Q: What is the target?

A: It is a protein-Npi-phosphohistidine-sugar phosphotransferase from Bacillota, or possibly one domain of it. The site spans helices and neighbouring loops, and mixes hydrophobic side chains with a few charged ones.

Q: Here is the target sequence: MGQLVRTELMDLNLKATDRTSVIRELTQLLDKEGCLFSQDGFLQDVFKREETGNTAVGFGVAIPHGKSPAVKEAAVVFGRSEAGIDWEAFDGSPVHTVFLLAVPDQQASNEHLKILAMLSRALINEEFRQELSEAKTKAEILGILEKVTQ

And here is the starting minibinder: MTKKELLQELFELYAVFGDKVSPEFVEAFKALIRGEDEKFSKEEYLRILREFRRDHPEEVEEVIPNQ

Predicted structure:
């Protein structure tokens, strides 16, 4: 059974304050959990995707992602920053919540799009964002995210 | 269609298909999310959405519910 979201893939106190460093920091969790064949390969693909269009549109949220042969199993990494991250979001606000999505490069090319659709439908909801911002533990965040992924 | 509904649809399409959207789509989305309501009319938002769905009908139907 796929465990797309896990407490081991959460960082509630991101130390990095810029886009590139945050993506590197979160990618270390994927590597530690054995989700990647290559950390550098995944990073290259995430940065390539980010260059084609900013994944921080607003509401303090960014959803960097990569479909990559360097990914062993699909995963969503959750990051929270109290200080805020400069991501040049469309609404000009700093990013406080990051969802880094890793997806294997397979023939079923639409899996990552469905995950993105599911996340975006949840994230546009102000009540959902408020619930996430108020959660204090990884277990609470897991419970919130599992409602979306079921 | 309300402003909230437009924002929701533009956000979802951009999040999923951000590498396929036109520059006009991006500028309209930016204007909406920034609250720059006078840059694009409601009719222009609807045209942008209609053109995107027309240009990508199978991909949108499969990934984004059409209800």
């Amino acid at each position: 059974m796929g465990q797309l979201v896990r407490t081991e893939l959460m960082d509630l106190n991101l130390k990095a304050t810029d886009r590139t460093s945050v993506i590197r920091e979160l990618t270390q969790l994927l590597d530690k959990e054995g989700c990647l064949f290559s950390q550098d390969g995944f990073l290259q693909d995430v940065f390539k995707r980010e260059e084609t269009g900013n994944t921080a549109v607003g509401f303090g949220v960014a959803i960097p992602h990569g479909k990559s042969p360097a990914v062993k199993e699909a995963a969503v990494v959750f990051g929270r920053s109290e200080a805020g991250i400069d991501w040049e979001a469309f609404d000009g606000s700093p990013v406080h919540t990051v969802f880094l999505l890793a997806v294997p490069d397979q023939q079923a090319s639409n899996e990552h799009l469905k995950i993105l659709a599911m996340l975006s439908r949840a994230l546009i909801n102000e009540e959902f964002r408020q619930e996430l911002s108020e959660a204090k533990t990884k277990a609470e965040i897991l419970g919130i995210l599992e409602k979306v992924t079921q | 269609m309300t402003k909230k509904e437009l924002l929701q649809e533009l956000f979802e399409l951009y999040a999923v298909f951000g590498d396929k959207v036109s520059p006009e789509f991006v500028e309209a989305f930016k204007a909406l999310i920034r609250g720059e309501d006078e840059k694009f009319s409601k009719e222009e938002y609807l045209r942008i959405l209609r053109e995107f769905r027309r240009d990508h009908p199978e991909e949108v139907e499969e990934v984004i519910p059409n209800q």

How do they meet?

A: Binder helix 1 lies against the target's V57 and its helix from L113 to I124. Helix 2 covers target F90, and helix 3 reaches target N110, L113 and K114. Structures and outcomes alike are computed, not measured, with each effect judged by how the predicted interfaces compare. Every design is built on the working design, initially the starting one, and compared with it.

Q: What do E12D and D19H do? Binder E12 forms a salt bridge with target R121, and D19 grazes target T52.

A: The design scores below the start. D12 keeps the bridge and hydrogen-bonds to target S120 but stops packing against R121, while H19 only brushes target R49 and T52. The shorter acid may fit less snugly, though either edit could be responsible.

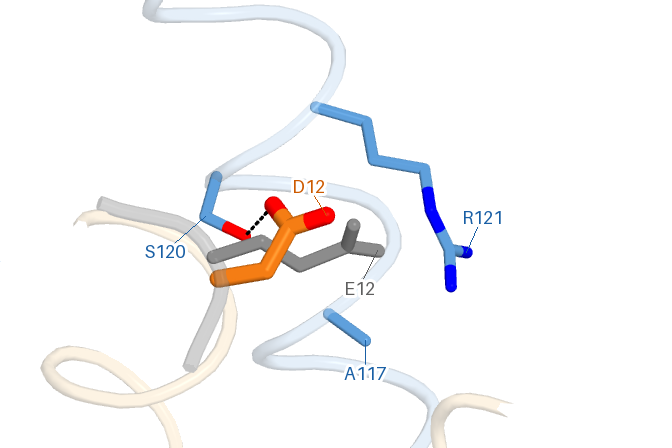
E12D near target A117, S120 and R121, with the old side chain gray, the new one orange and target residues blue. Throughout, dashed lines are the polar contacts of just the one model drawn; the description keeps to bonds found in a majority of the models.

Q: What about L7F, Q8T and F11R? All three old residues touch target I124; L7 also meets F59, and F11 meets V57, S120 and L123.

A: This is inferior by the score. T8 keeps target I124, but F7 loses it, and R11 gives up S120 and L123 while adding F59. A charge probably suits this hydrophobic patch poorly.

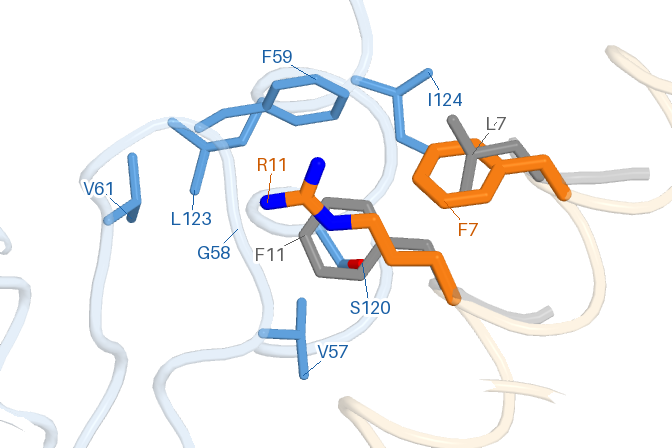
F11R and L7F near target V57, F59, S120, L123 and I124.

Q: Binder I64, in a loop, has no steady target contact. How does I64F fare?

A: It scores above the start and becomes the working design. F64 rests on target A117, although binder V63 loses target K114. The larger ring probably covers surface that isoleucine cannot reach.

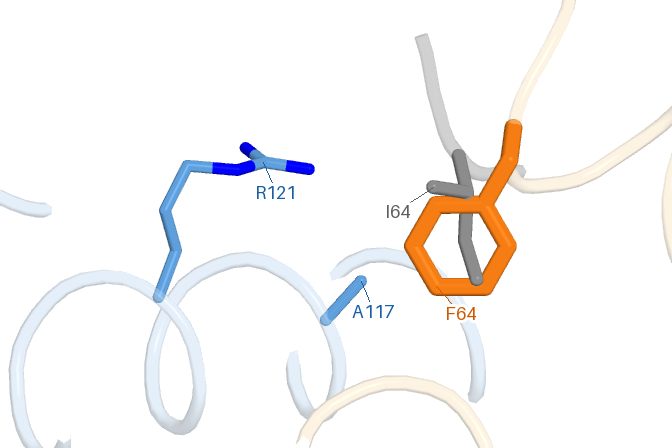
I64F beside target A117 and R121.

Q: And Q8E, where the glutamine leans on target I124?

A: The score is about level, so Q8 stays. The similarly shaped E8 also touches target I124, and a few packing contacts lapse elsewhere without evident cost.

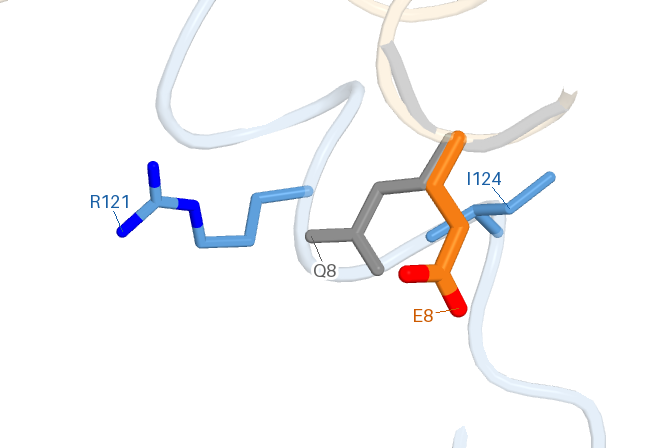
Q8E beside target R121 and I124.

Q: Binder K30 lies against target F90. What comes of K30V?

A: The design is less likely to bind, by the model. V30 still touches target F90, but binder V26 no longer does. Lysine's long hydrocarbon stem may cover the ring better.

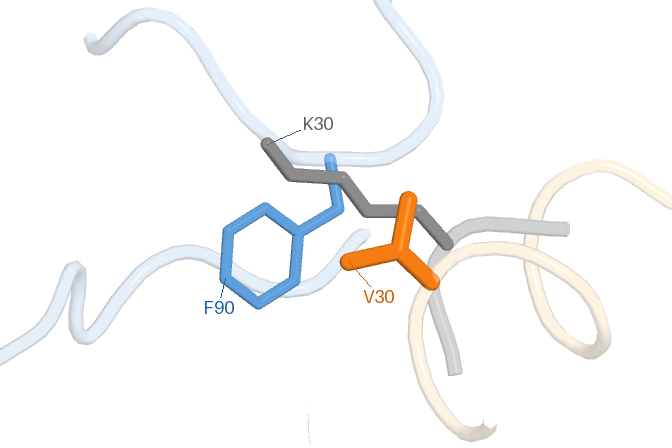
K30V beside target F90.

Q: Suppose F11M accompanies K30Y, changing the ring on target V57, S120, L123 and I124 and the lysine on target F90?

A: That scores far below the working design. M11 keeps only target V57 and I124. Y30 stays on F90, but binder V26 again leaves it. New contacts with target R121 and H65 apparently cannot offset thinner packing at both patches.

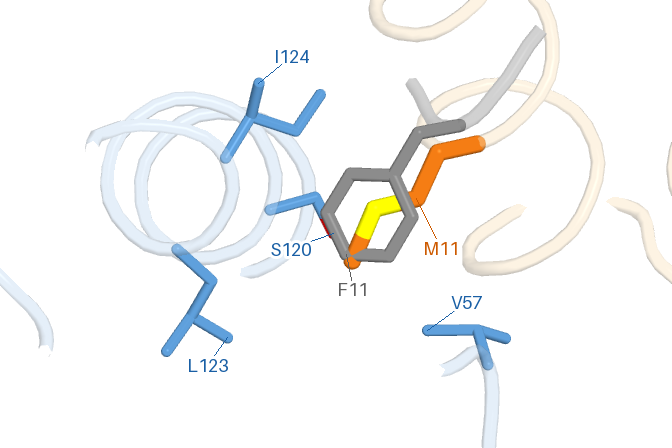
F11M among target V57, S120, L123 and I124.

Q: What about E12D, K30L and R34P? E12 pairs with target R121, K30 touches target F90, and R34 hydrogen-bonds to the F90 backbone.

A: By the score, it is far inferior. The model cannot place the binder reliably, so there are no contacts to read. Proline cannot replace arginine's hydrogen bond and may disrupt helix 2, but it is not tested alone.

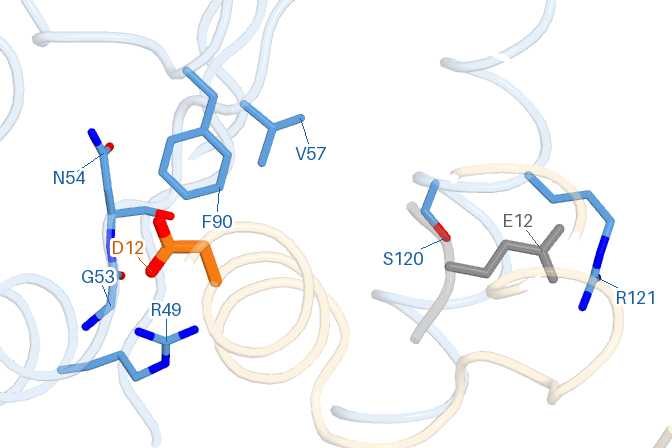
E12D, with the variant laid onto the earlier design's pose, shown with target F90, S120 and R121.

Q: How do F29Y and I33L fare? Both old residues touch target V57 and F90, and I33 also meets F59 and D91.

A: This design is more likely to bind, by the model, and both edits enter the working design. Y29 keeps target F90 and hydrogen-bonds to the V57 backbone, while L33 fits against G58, F59 and F90. Binder E62 gains a salt bridge with target K114. The hydroxyl plausibly anchors the target loop, though the credit is shared.

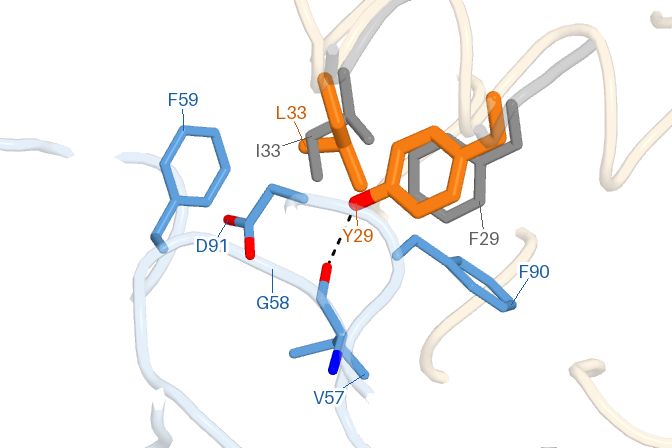
I33L and F29Y near target V57, G58, F59 and F90.

Q: What happens with A15M, L33I and V63M? A15 touches target V57, L33 touches G58, F59 and F90, and V63 touches L113.

A: They score below the working design. M15 adds target I63, L119, S120 and L123, I33 adds D91, and M63 trades L113 for a backbone hydrogen bond to R121. Binder L7 and E62 lose some packing, so the added bulk may shift the fit.

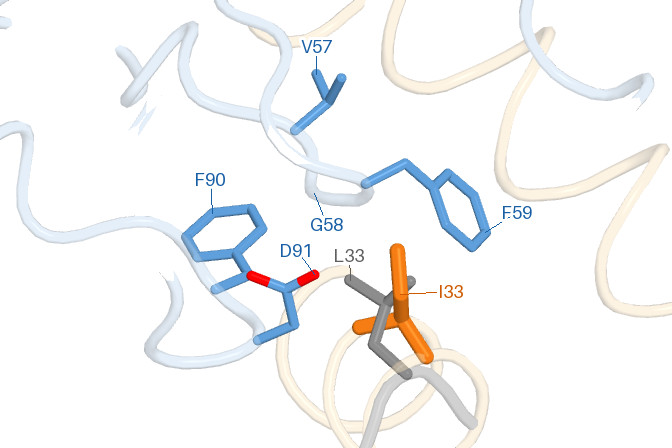
L33I near target G58, F59, F90 and D91.

Q: Consider E12Q, V16A and P57K. E12 now only grazes target S120 and R121, V16 sits on L113, L116 and A117, and binder P57 has no steady contact.

A: The result is superior by the score, and all three join the working design. Q12 packs against target S120, A16 makes only light contact, and K57 has no steady partner. Binder V63 gains target K114 and a backbone hydrogen bond to R121. A smaller residue 16 may let helix 3 settle closer, but no edit is isolated.

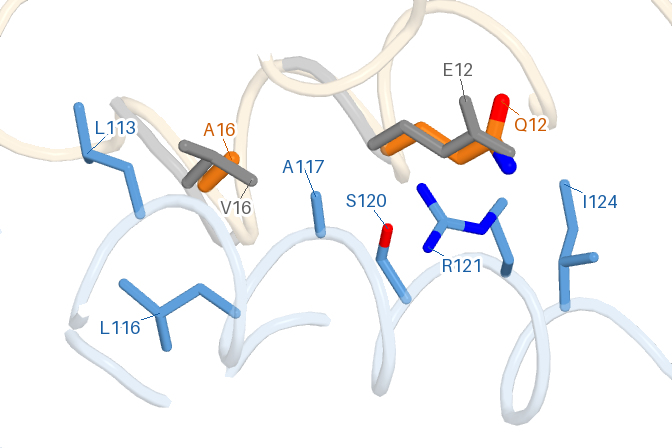
V16A and E12Q near target L113, L116, A117 and S120.

Q: What of F11Y, A15L and Y29I? F11 spans target V57, F59, S120, L123 and I124, A15 touches V57, and Y29 holds the V57 backbone and F90.

A: The model makes this far less likely to bind. Y11 loses target F59 and L123, L15 makes a backbone hydrogen bond to R49, and I29 scarcely reaches V57 or F90. Disturbing two aromatic anchors together probably explains much of the drop.

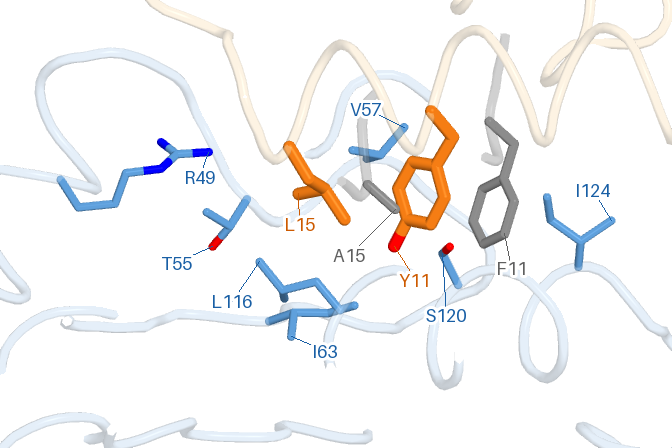
F11Y and A15L near target R49, V57, S120 and I124.

Q: Q8 still touches target I124. What does Q8E do in this background?

A: The two designs score about alike, and Q8 remains. E8 keeps that contact, and binder D19 gains target T52. Position 8 seems indifferent to this charge.

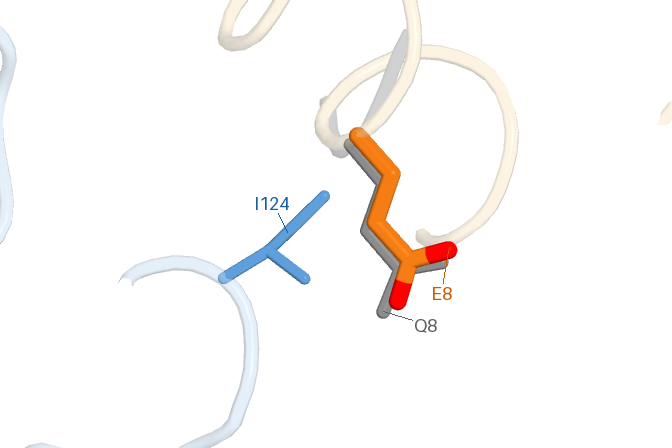
Q8E beside target I124.

Q: And A15L, D19S and L33Q? A15 touches target V57, D19 now forms a salt bridge with R49, and L33 lies on G58 and F90.

A: The design is far inferior by the score. L15 moves to target I63 and S120, S19 loses the bridge, and Q33 hydrogen-bonds to the V57 backbone while touching F90 and D91. Binder Q12 and V63 lose contacts, suggesting that bulk at 15 may unseat the binder.

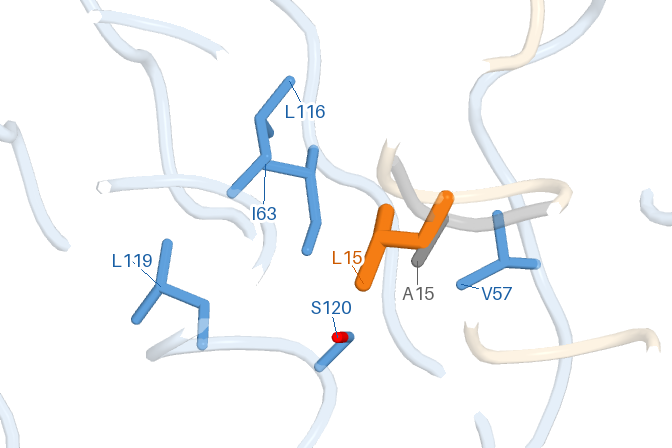
A15L near target V57, I63 and S120.

Q: Binder E59 only skims target N110 and L113. Does E59R matter?

A: It makes no clear difference to the score, and E59 stays. R59 is just as peripheral, probably why reversing the charge matters little.

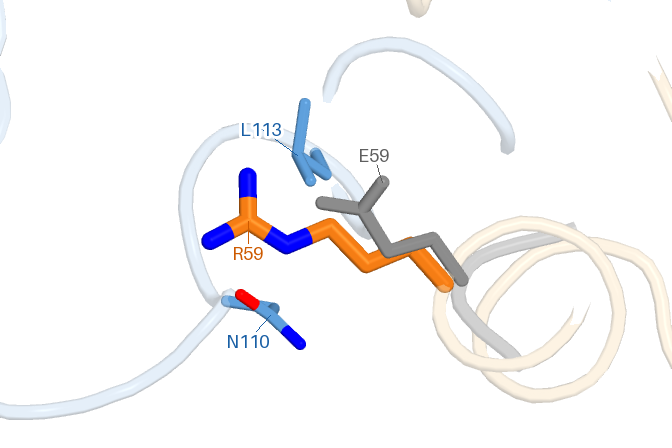
E59R near target N110 and L113.

Q: What follows from Y14N, A16R and F17M? Y14 hydrogen-bonds to the target's N54 backbone and packs against N54, V57 and F90. A16 brushes L113, L116 and A117, and F17 touches L113.

A: They score far below the working design. N14 loses the hydrogen bond and most packing, M17 has no steady contact, and R16 presses on target L116 and A117. Losing tyrosine's reach is a likely cause, perhaps with crowding at 16.

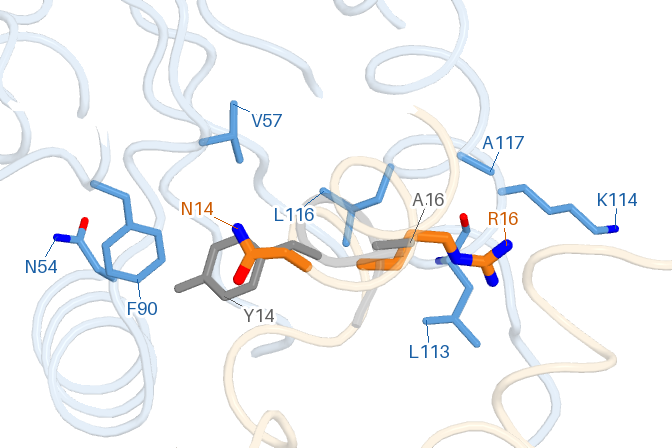
Y14N and A16R near target N54, V57, F90, L116 and A117.

Q: How about V63L and F64M? Both old residues touch target A117; V63 also meets L113 and K114, and its backbone bonds to R121.

A: Binding is less likely, by the model. M64 keeps target A117, but L63 loses both A117 and the hydrogen bond. The changed shapes may seat this end of the binder less well.

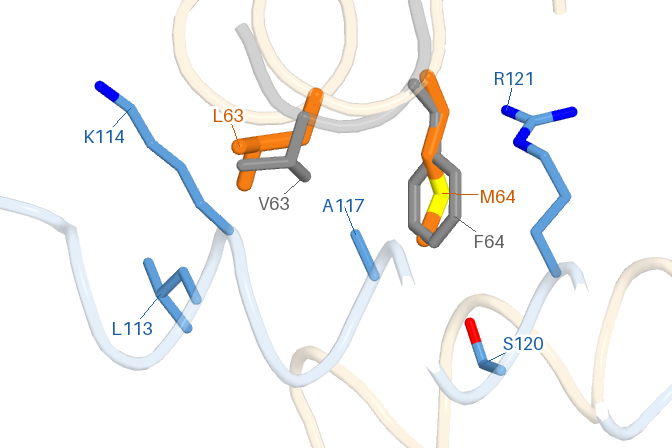
V63L and F64M near target L113, K114, A117 and R121.

Q: What do Y29L, R34K and V63M give? The old residues hydrogen-bond to the target's V57 backbone, F90 backbone and R121, respectively, besides the packing by Y29 and V63.

A: The design is far inferior by the score. L29 touches target V57 and F90, K34 only grazes F90 and D91, and M63 keeps L113 and K114. All these hydrogen bonds vanish, which plausibly accounts for the fall.

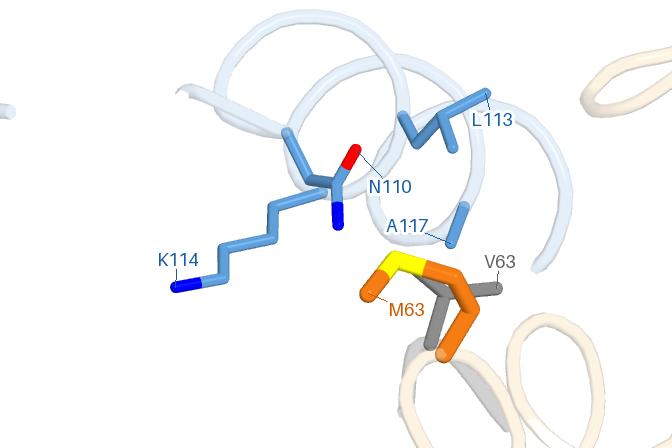
V63M near target N110, L113, K114 and A117.

Q: And Y29W, E59Y and V63Q? Y29 holds target V57 and F90, E59 skims N110 and L113, and V63 contacts L113, K114, A117 and R121.

A: This is far less likely to bind, by the model. No dependable binding pose emerges, so contacts cannot explain it. Tryptophan may be too large at 29.

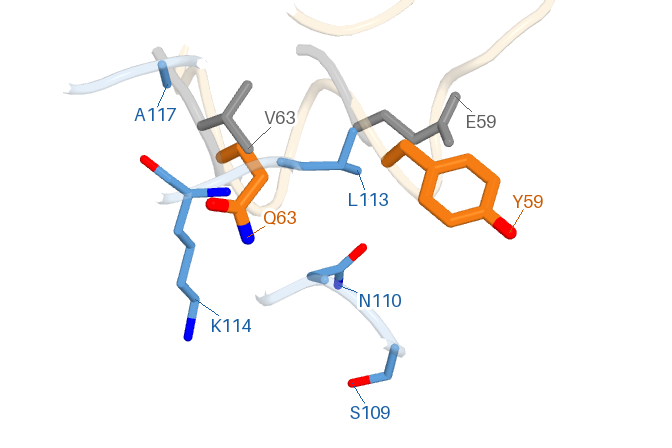
V63Q and E59Y near target N110, L113, K114 and A117.

Q: What about F17L and V63G? Both old residues touch target L113, with V63 also on K114, A117 and R121.

A: The score is roughly unchanged, and neither edit is kept. L17 retains target L113, G63 keeps the backbone bond to R121, and binder A16 settles against L116 and A117. The valine side chain appears dispensable here, as does binder D19's salt bridge, which lapses.

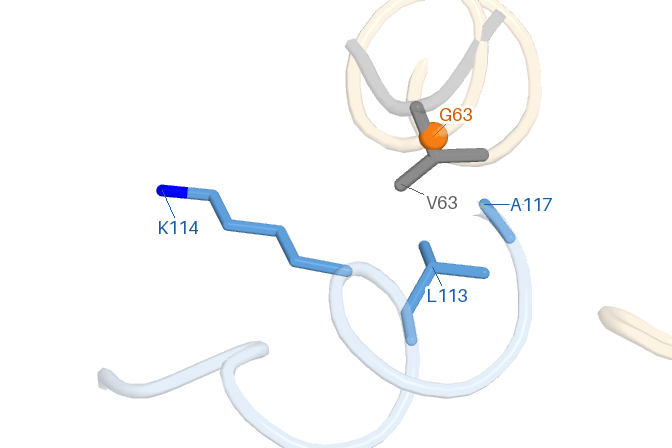
V63G near target L113, K114 and A117.

Q: Which design comes out best?

A: The working design, carrying E12Q, V16A, F29Y, I33L, P57K and I64F. It scores far above the start, with a confidently predicted interface.

Its sequence is: MTKKELLQELFQLYAAFGDKVSPEFVEAYKALLRGEDEKFSKEEYLRILREFRRDHKEEVEEVFPNQ

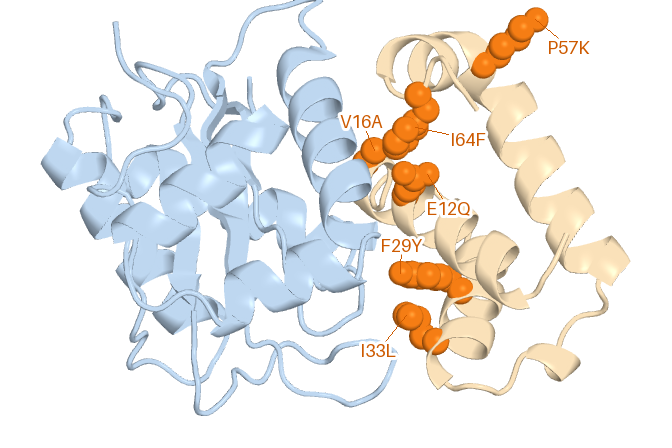
The whole final complex, with the target pale blue, the binder pale orange and side chains that differ from the start as orange spheres.

Q: What does this target want from a binder?

A: The predictions favor hydrophobic packing supported by hydrogen bonds to the target's loop backbone. Binder F11 covers the patch from target V57 and F59 to L123 and I124. Binder Y14, Y29 and R34 bond to the backbones of target N54, V57 and F90, while K30 and L33 help enclose F90. Phenylalanine at binder 64 covers target A117, and the backbone at 63 reaches target R121.

Small residues appear to suit binder positions 15, 16 and 63, whereas 8 and 59 tolerate the charge changes tried. The predictions argue against valine at 30 and, less certainly because these edits come in groups, against replacing F11, Y14 or Y29, enlarging 15 or 63, or putting proline at 34.